# Editing a minibinder against a Vibrionaceae peptidase

Our target was a peptidase from Vibrionaceae, possibly just one domain of it.

Target sequence: MPLLSSCASPTKPEPIVVTEYILPPEGLIVPCYKPQVIGTWPQIVTQDIPRLKAALSECAAQADEYLQWRTQKNKPG

Starting binder: MYKGLSKEEKKKVHKELLKEINKKVDEDQKIHEEIMKVPPISEEDDKKVKELVDKLKKNTKEVFDIADKIEDLQ

Every structure and outcome here was computed, so the rankings reflect predictions rather than measured affinities.

## Design 1

We began with two binder edits, valine 25 to isoleucine and aspartate 28 to asparagine. Predicted binding improved. Ile25 kept valine's partners, target Lys34 and Leu52. Asn28 stayed against target Leu56 but left Lys34, which binder Gln29 now touched. The larger hydrophobic side chain may have fitted more snugly, though neither edit was tested alone. This became the working design, the basis for further edits until something outranked it.

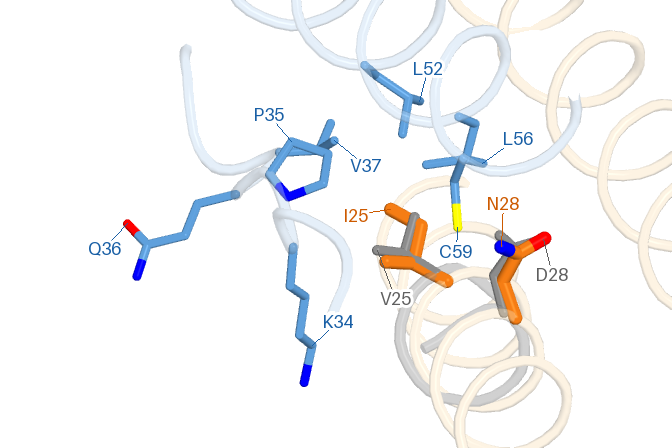
Valine 25 to isoleucine and aspartate 28 to asparagine (old gray, new orange) near target Lys34, Leu52 and Leu56 (blue). Only one of the repeated predictions is pictured each time, with dashes for its possible hydrogen bonds; some don't hold up in repeat predictions, and the text doesn't count them.

## Design 2

Next came valine 53 to lysine and alanine 67 to tyrosine. This design ranked far lower. Binder Lys53 gained a salt bridge to target Asp64, while Tyr67 reached beyond target Ile49 to Val37, Leu52 and Lys53. But consider the binder's first helix: Ile21 and Ile25 lost target Leu52, and Asn22 lost its hydrogen bond to target Val37. The bulky tyrosine may have crowded that helix aside, although the lysine could share the blame.

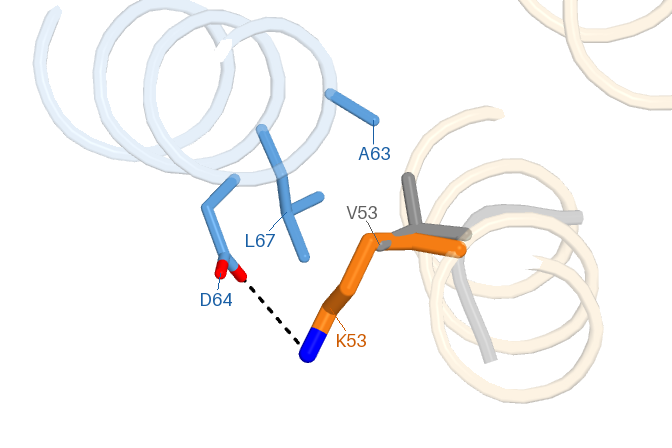
Valine 53 to lysine beside target Ala63, Asp64 and Leu67.

## Design 3

Lysine 11 to tyrosine, with valine 53 to isoleucine, left predicted binding about the same. Position 11 had no lasting contact with the target either way. Ile53 lay against target Ala63 and Leu67 just as valine had, so this hydrophobic patch apparently accepted either branched side chain.

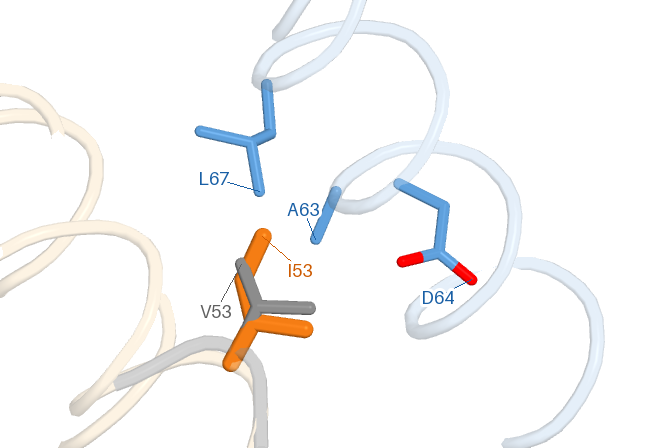
Valine 53 to isoleucine beside target Ala63, Asp64 and Leu67.

## Design 4

With aspartate 46 to asparagine and leucine 56 to valine, the design was predicted to bind worse. Asp46 had formed a salt bridge with target Arg70 and a hydrogen bond with target Asn74. Neutral asparagine hydrogen-bonded to Arg70 but gave up both earlier interactions. Binder Val56, meanwhile, settled against target Ala60. Losing the charge pair was the likelier cost, though that edit was not isolated.

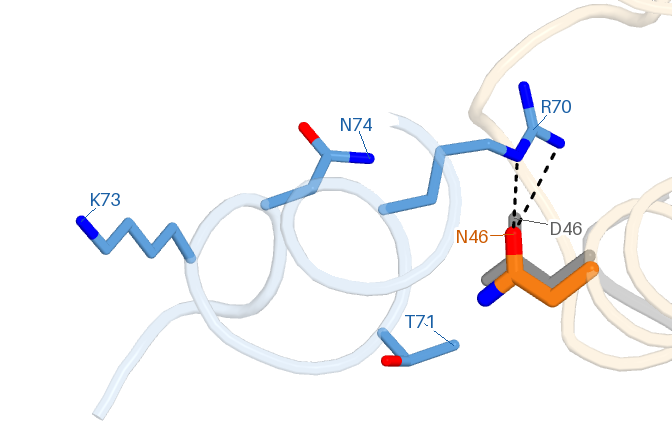
Aspartate 46 to asparagine near target Arg70, Lys73 and Asn74.

## Design 5

Changing glutamate 71 to histidine made little difference to the ranking. The side chain traded target Ile49 for Val45, and binder His14 slipped off target Ile44. Exchanging one hydrophobic neighbor for another seemed to offer no net gain.

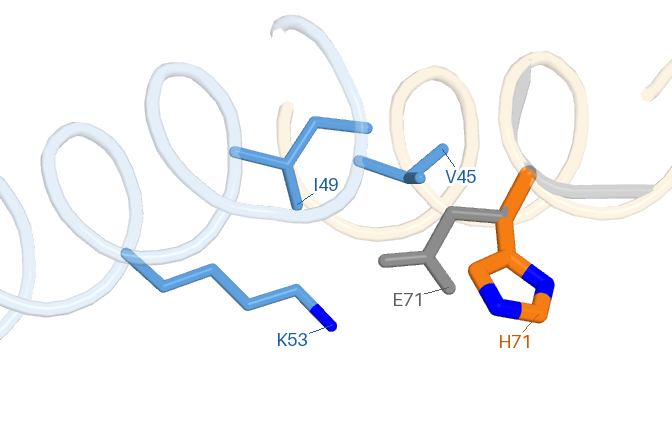
Glutamate 71 to histidine near target Val45, Ile49 and Lys53.

## Design 6

What about reversing the charge, glutamate 71 to lysine? Predicted binding again held steady. Lys71 touched both Val45 and Ile49 of the target, but brought a positive charge close to target Lys53. Extra packing and repulsion may have cancelled, or this position may simply have mattered little.

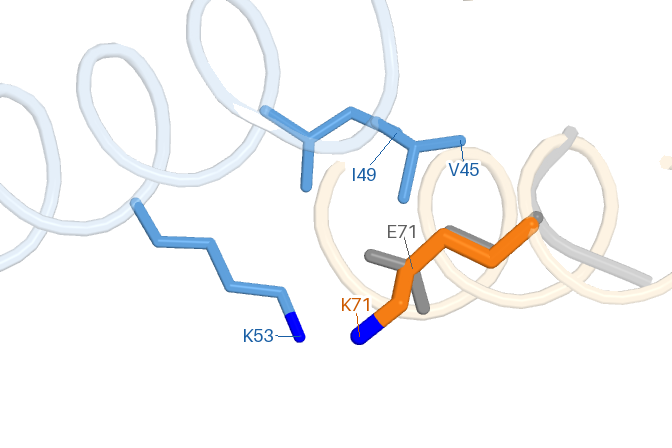
Glutamate 71 to lysine near target Val45, Ile49 and Lys53.

## Design 7

The binder's leucine 56 to tyrosine ranked level with the working design. Leucine had only grazed target Cys59, Ala60 and Ala63, whereas the larger ring rested on Cys59 and Ala60. Elsewhere, binder Asn28 lost touch with the target's own Leu56, perhaps offsetting that gain.

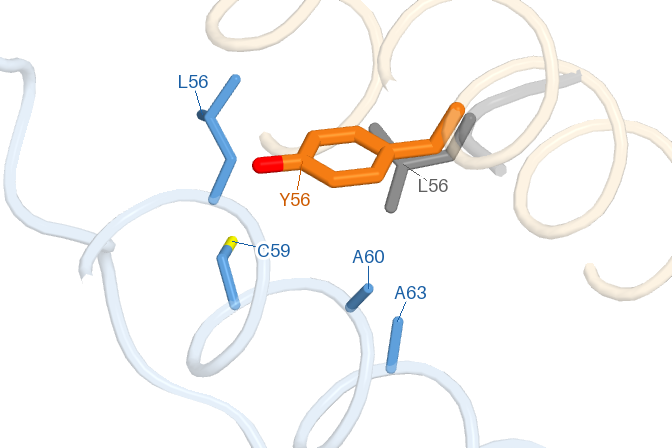
Binder leucine 56 to tyrosine near target Cys59, Ala60 and Ala63.

## Design 8

In the loop between the binder's helices, proline 40 to lysine left predicted binding essentially unchanged. Proline had scarcely reached the target. The long lysine lay along target Trp69 and Arg70 and hydrogen-bonded to the latter's backbone. Those contacts may only have repaid the loss of proline's rigidity.

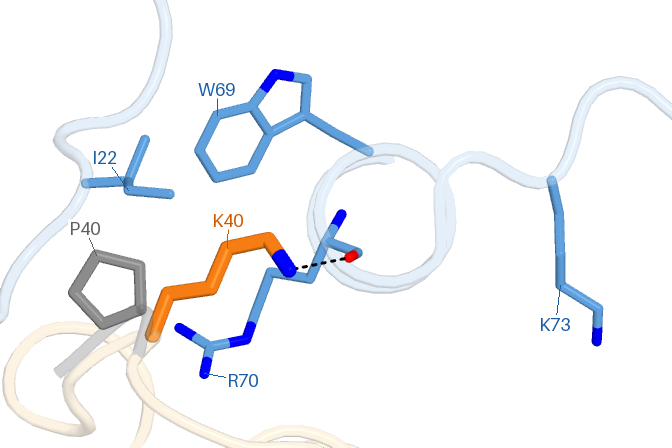
Proline 40 to lysine near target Trp69, Arg70 and Lys73.

## Design 9

Valine 53 to phenylalanine came with phenylalanine 64 to methionine, and predicted binding was reduced. Met64 kept the old contacts with target Lys53 and Leu56. Phe53 spread onto target Asp64, while binder Lys57 lost its salt bridge to that same aspartate. The ring plausibly disrupted the pairing, though we cannot rule out the methionine.

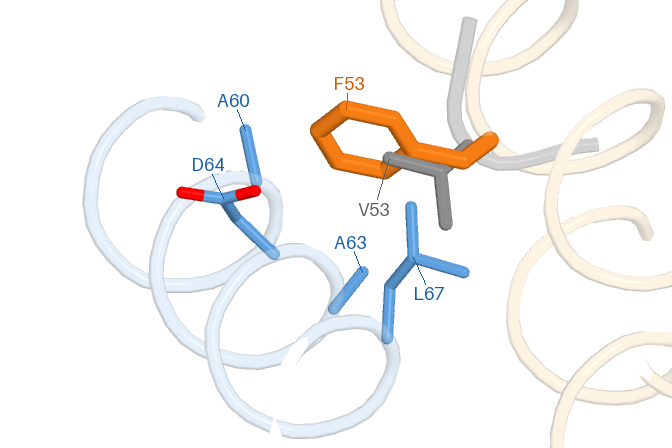
Valine 53 to phenylalanine beside target Ala63, Asp64 and Leu67.

## Design 10

On the first helix we had a single edit, histidine 14 to leucine. It ranked higher. Histidine had touched target Ile44; leucine kept that contact and added target Trp41, which binder Ile70 now reached too. A nonpolar side chain probably suited these hydrophobic residues better than a polar ring. Leu14 joined the working design.

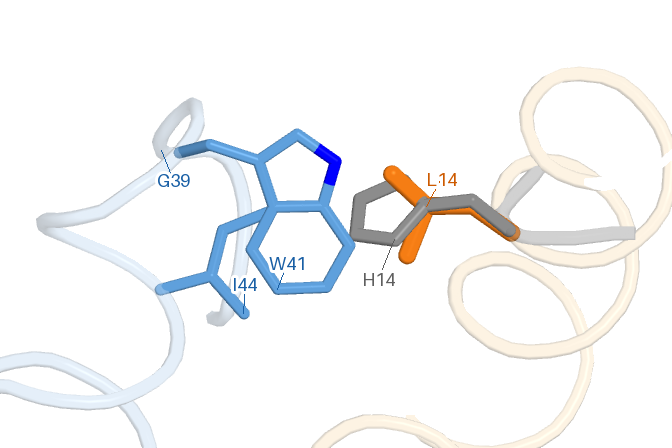
Histidine 14 to leucine near target Gly39, Trp41 and Ile44.

## Design 11

Then came valine 38 to threonine and leucine 56 to glutamine. The result was predicted to bind better. Thr38 kept the same backbone hydrogen bond to target Arg70, and Gln56, like leucine, merely brushed target Cys59, Ala60 and Ala63. Packing elsewhere was both gained and lost, so the contacts gave no clear explanation. Both edits were carried forward.

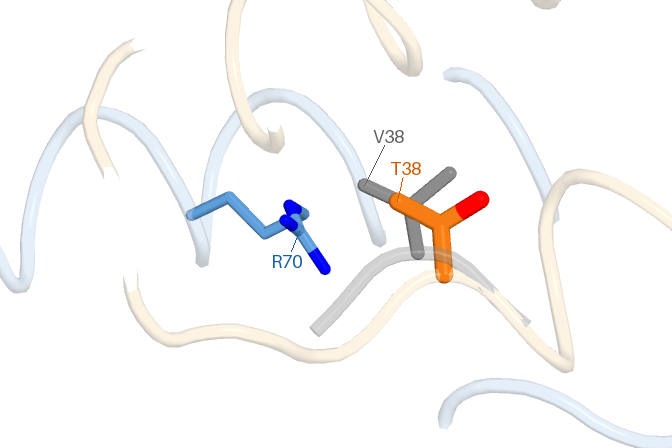
Valine 38 to threonine beside target Arg70.

## Design 12

Valine 63 to isoleucine lowered the ranking. Ile63 retained target Leu56 and added Leu52, but binder Asn22 lost target Val37 and binder Ile25 lost target Pro35. The extra carbon may have disturbed the seating of the first helix, a reminder to look beyond the edited residue.

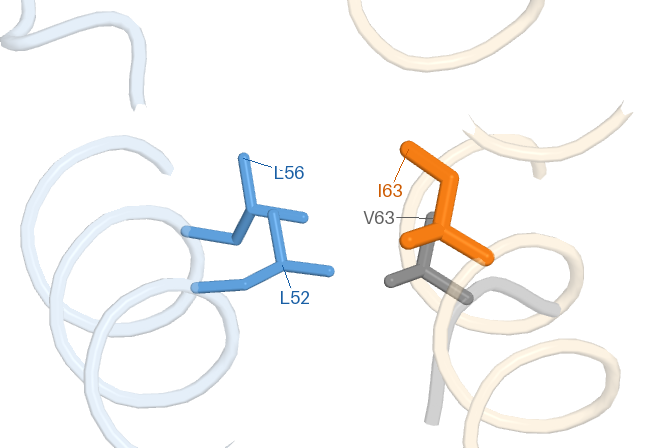
Valine 63 to isoleucine beside target Leu52 and Leu56.

## Design 13

With asparagine 59 to serine, predicted binding fell. Neither side chain touched the target consistently, yet binder Ile21 and Ile25 both came away from target Leu52. The effect was presumably indirect, perhaps through the way the binder's helices sat together.

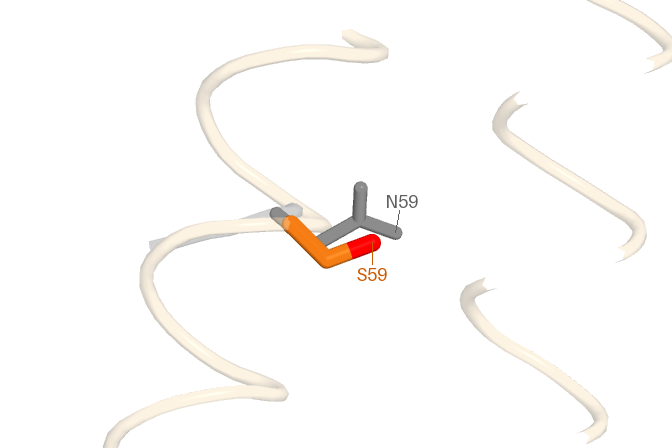
Asparagine 59 to serine, with no target residue close enough to draw.

## Design 14

This design combined glutamine 29 to aspartate with threonine 60 to glutamine, and it ranked lower. The shorter Asp29 still touched target Lys34 but lost glutamine's hydrogen bond to the backbone of target Cys32. Gln60 stayed against target Leu56 and added a hydrogen bond to its backbone. This comparison alone could not separate the two effects.

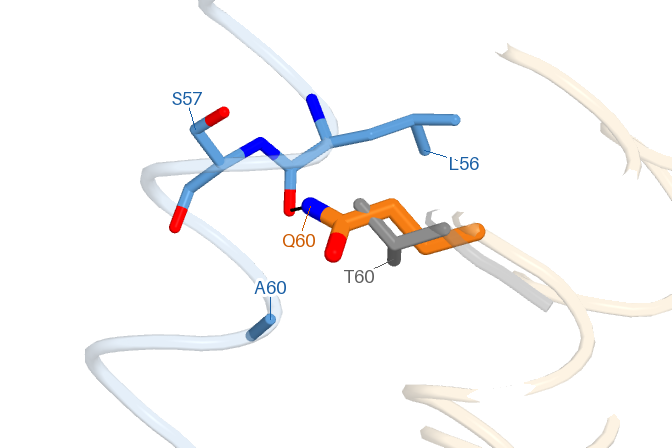
Threonine 60 to glutamine near target Leu56, Ser57 and Ala60.

## Design 15

Pairing lysine 50 to alanine with threonine 60 to glutamine produced no real change in predicted binding. Even the small Ala50 maintained contact with target Leu67, suggesting that lysine's charged tip contributed little. Gln60 again hydrogen-bonded to the backbone of target Leu56.

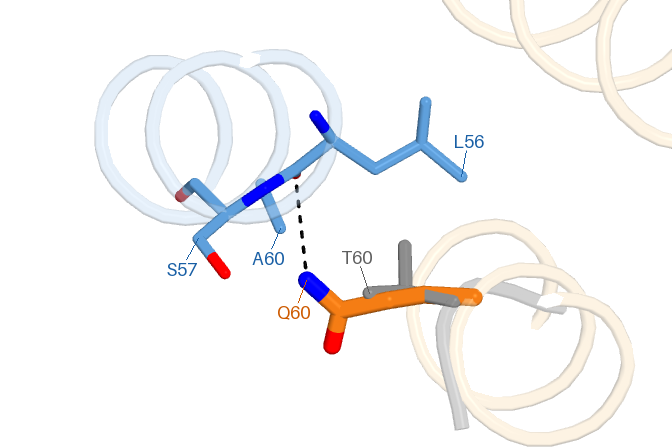
Threonine 60 to glutamine beside target Leu56, Ser57 and Ala60.

## Design 16

Valine 49 to serine, together with glutamate 71 to arginine, reduced predicted binding. Ser49 still met target Arg70, but binder Asp46 lost its packing against that residue. Arg71 stayed on target Ile49, close to the like charge of target Lys53. Since lysine had been tolerated at binder position 71, the loss of valine's nonpolar surface was the stronger suspect, though unproven.

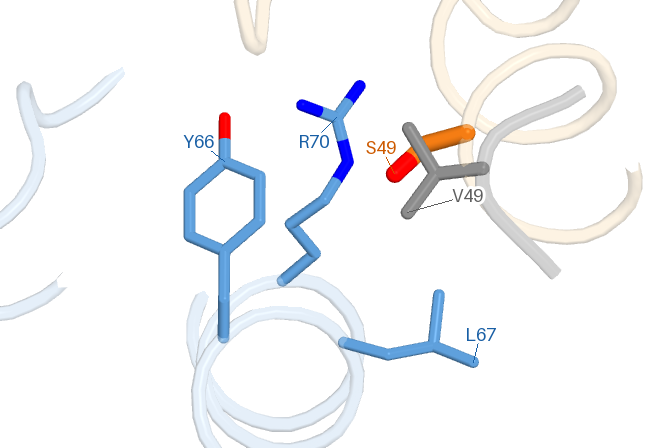
Valine 49 to serine near target Tyr66, Leu67 and Arg70.

## Design 17

On its own, threonine 60 to glutamine ranked about the same as the working design. It preserved threonine's contact with target Leu56, and the added hydrogen bond to that backbone brought no evident benefit. That pointed to Asp29 as the likely cause of the drop in design 14.

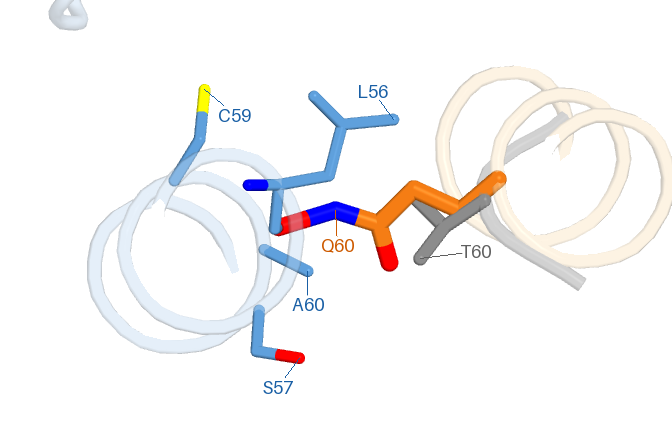
Threonine 60 to glutamine near target Leu56, Ser57, Cys59 and Ala60.

## What this target wants from a binder

The best overall was design 11, which carried Leu14, Ile25, Asn28, Thr38 and Gln56. It ranked far above the start, and its interface was predicted with confidence.

Final binder: MYKGLSKEEKKKVLKELLKEINKKIDENQKIHEEIMKTPPISEEDDKKVKELVDKQKKNTKEVFDIADKIEDLQ

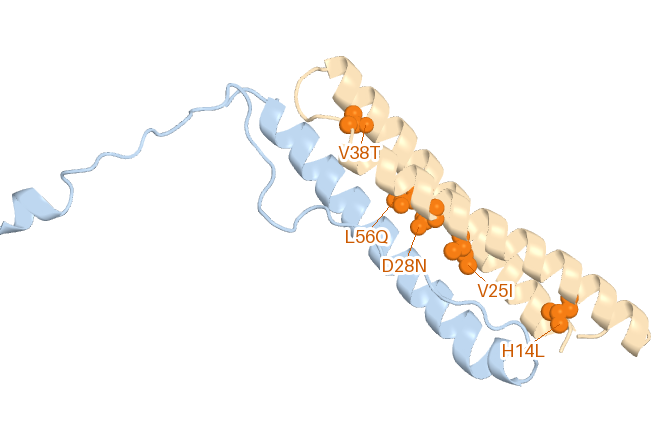
The final complex, with the target pale blue, the binder pale orange and the changed side chains as orange spheres.

The predictions favored a hydrophobic face of moderately sized side chains: binder Leu14 against target Trp41 and Ile44, Ile21 and Ile25 against target Leu52, Val63 against target Leu56, and valine or isoleucine at 53 against target Ala63 and Leu67. Of the retained edits, only Leu14 earned individual credit; Ile25 with Asn28, and Thr38 with Gln56, helped as pairs.

Around that face, they favored keeping the binder's polar links: Gln29 and His32 to the target backbone, acidic Asp46 to target Arg70, and basic Lys57 to target Asp64. Binder positions 40, 50, 60 and 71 tolerated some change.

They disfavored isoleucine at binder position 63 and serine at 59. On the less certain evidence of paired edits, they also argued against aromatic bulk at 53 or 67, lysine at 53, aspartate at 29, asparagine at 46 and serine at 49. Above all, they favored preserving the fit of both helices over adding a contact at its expense.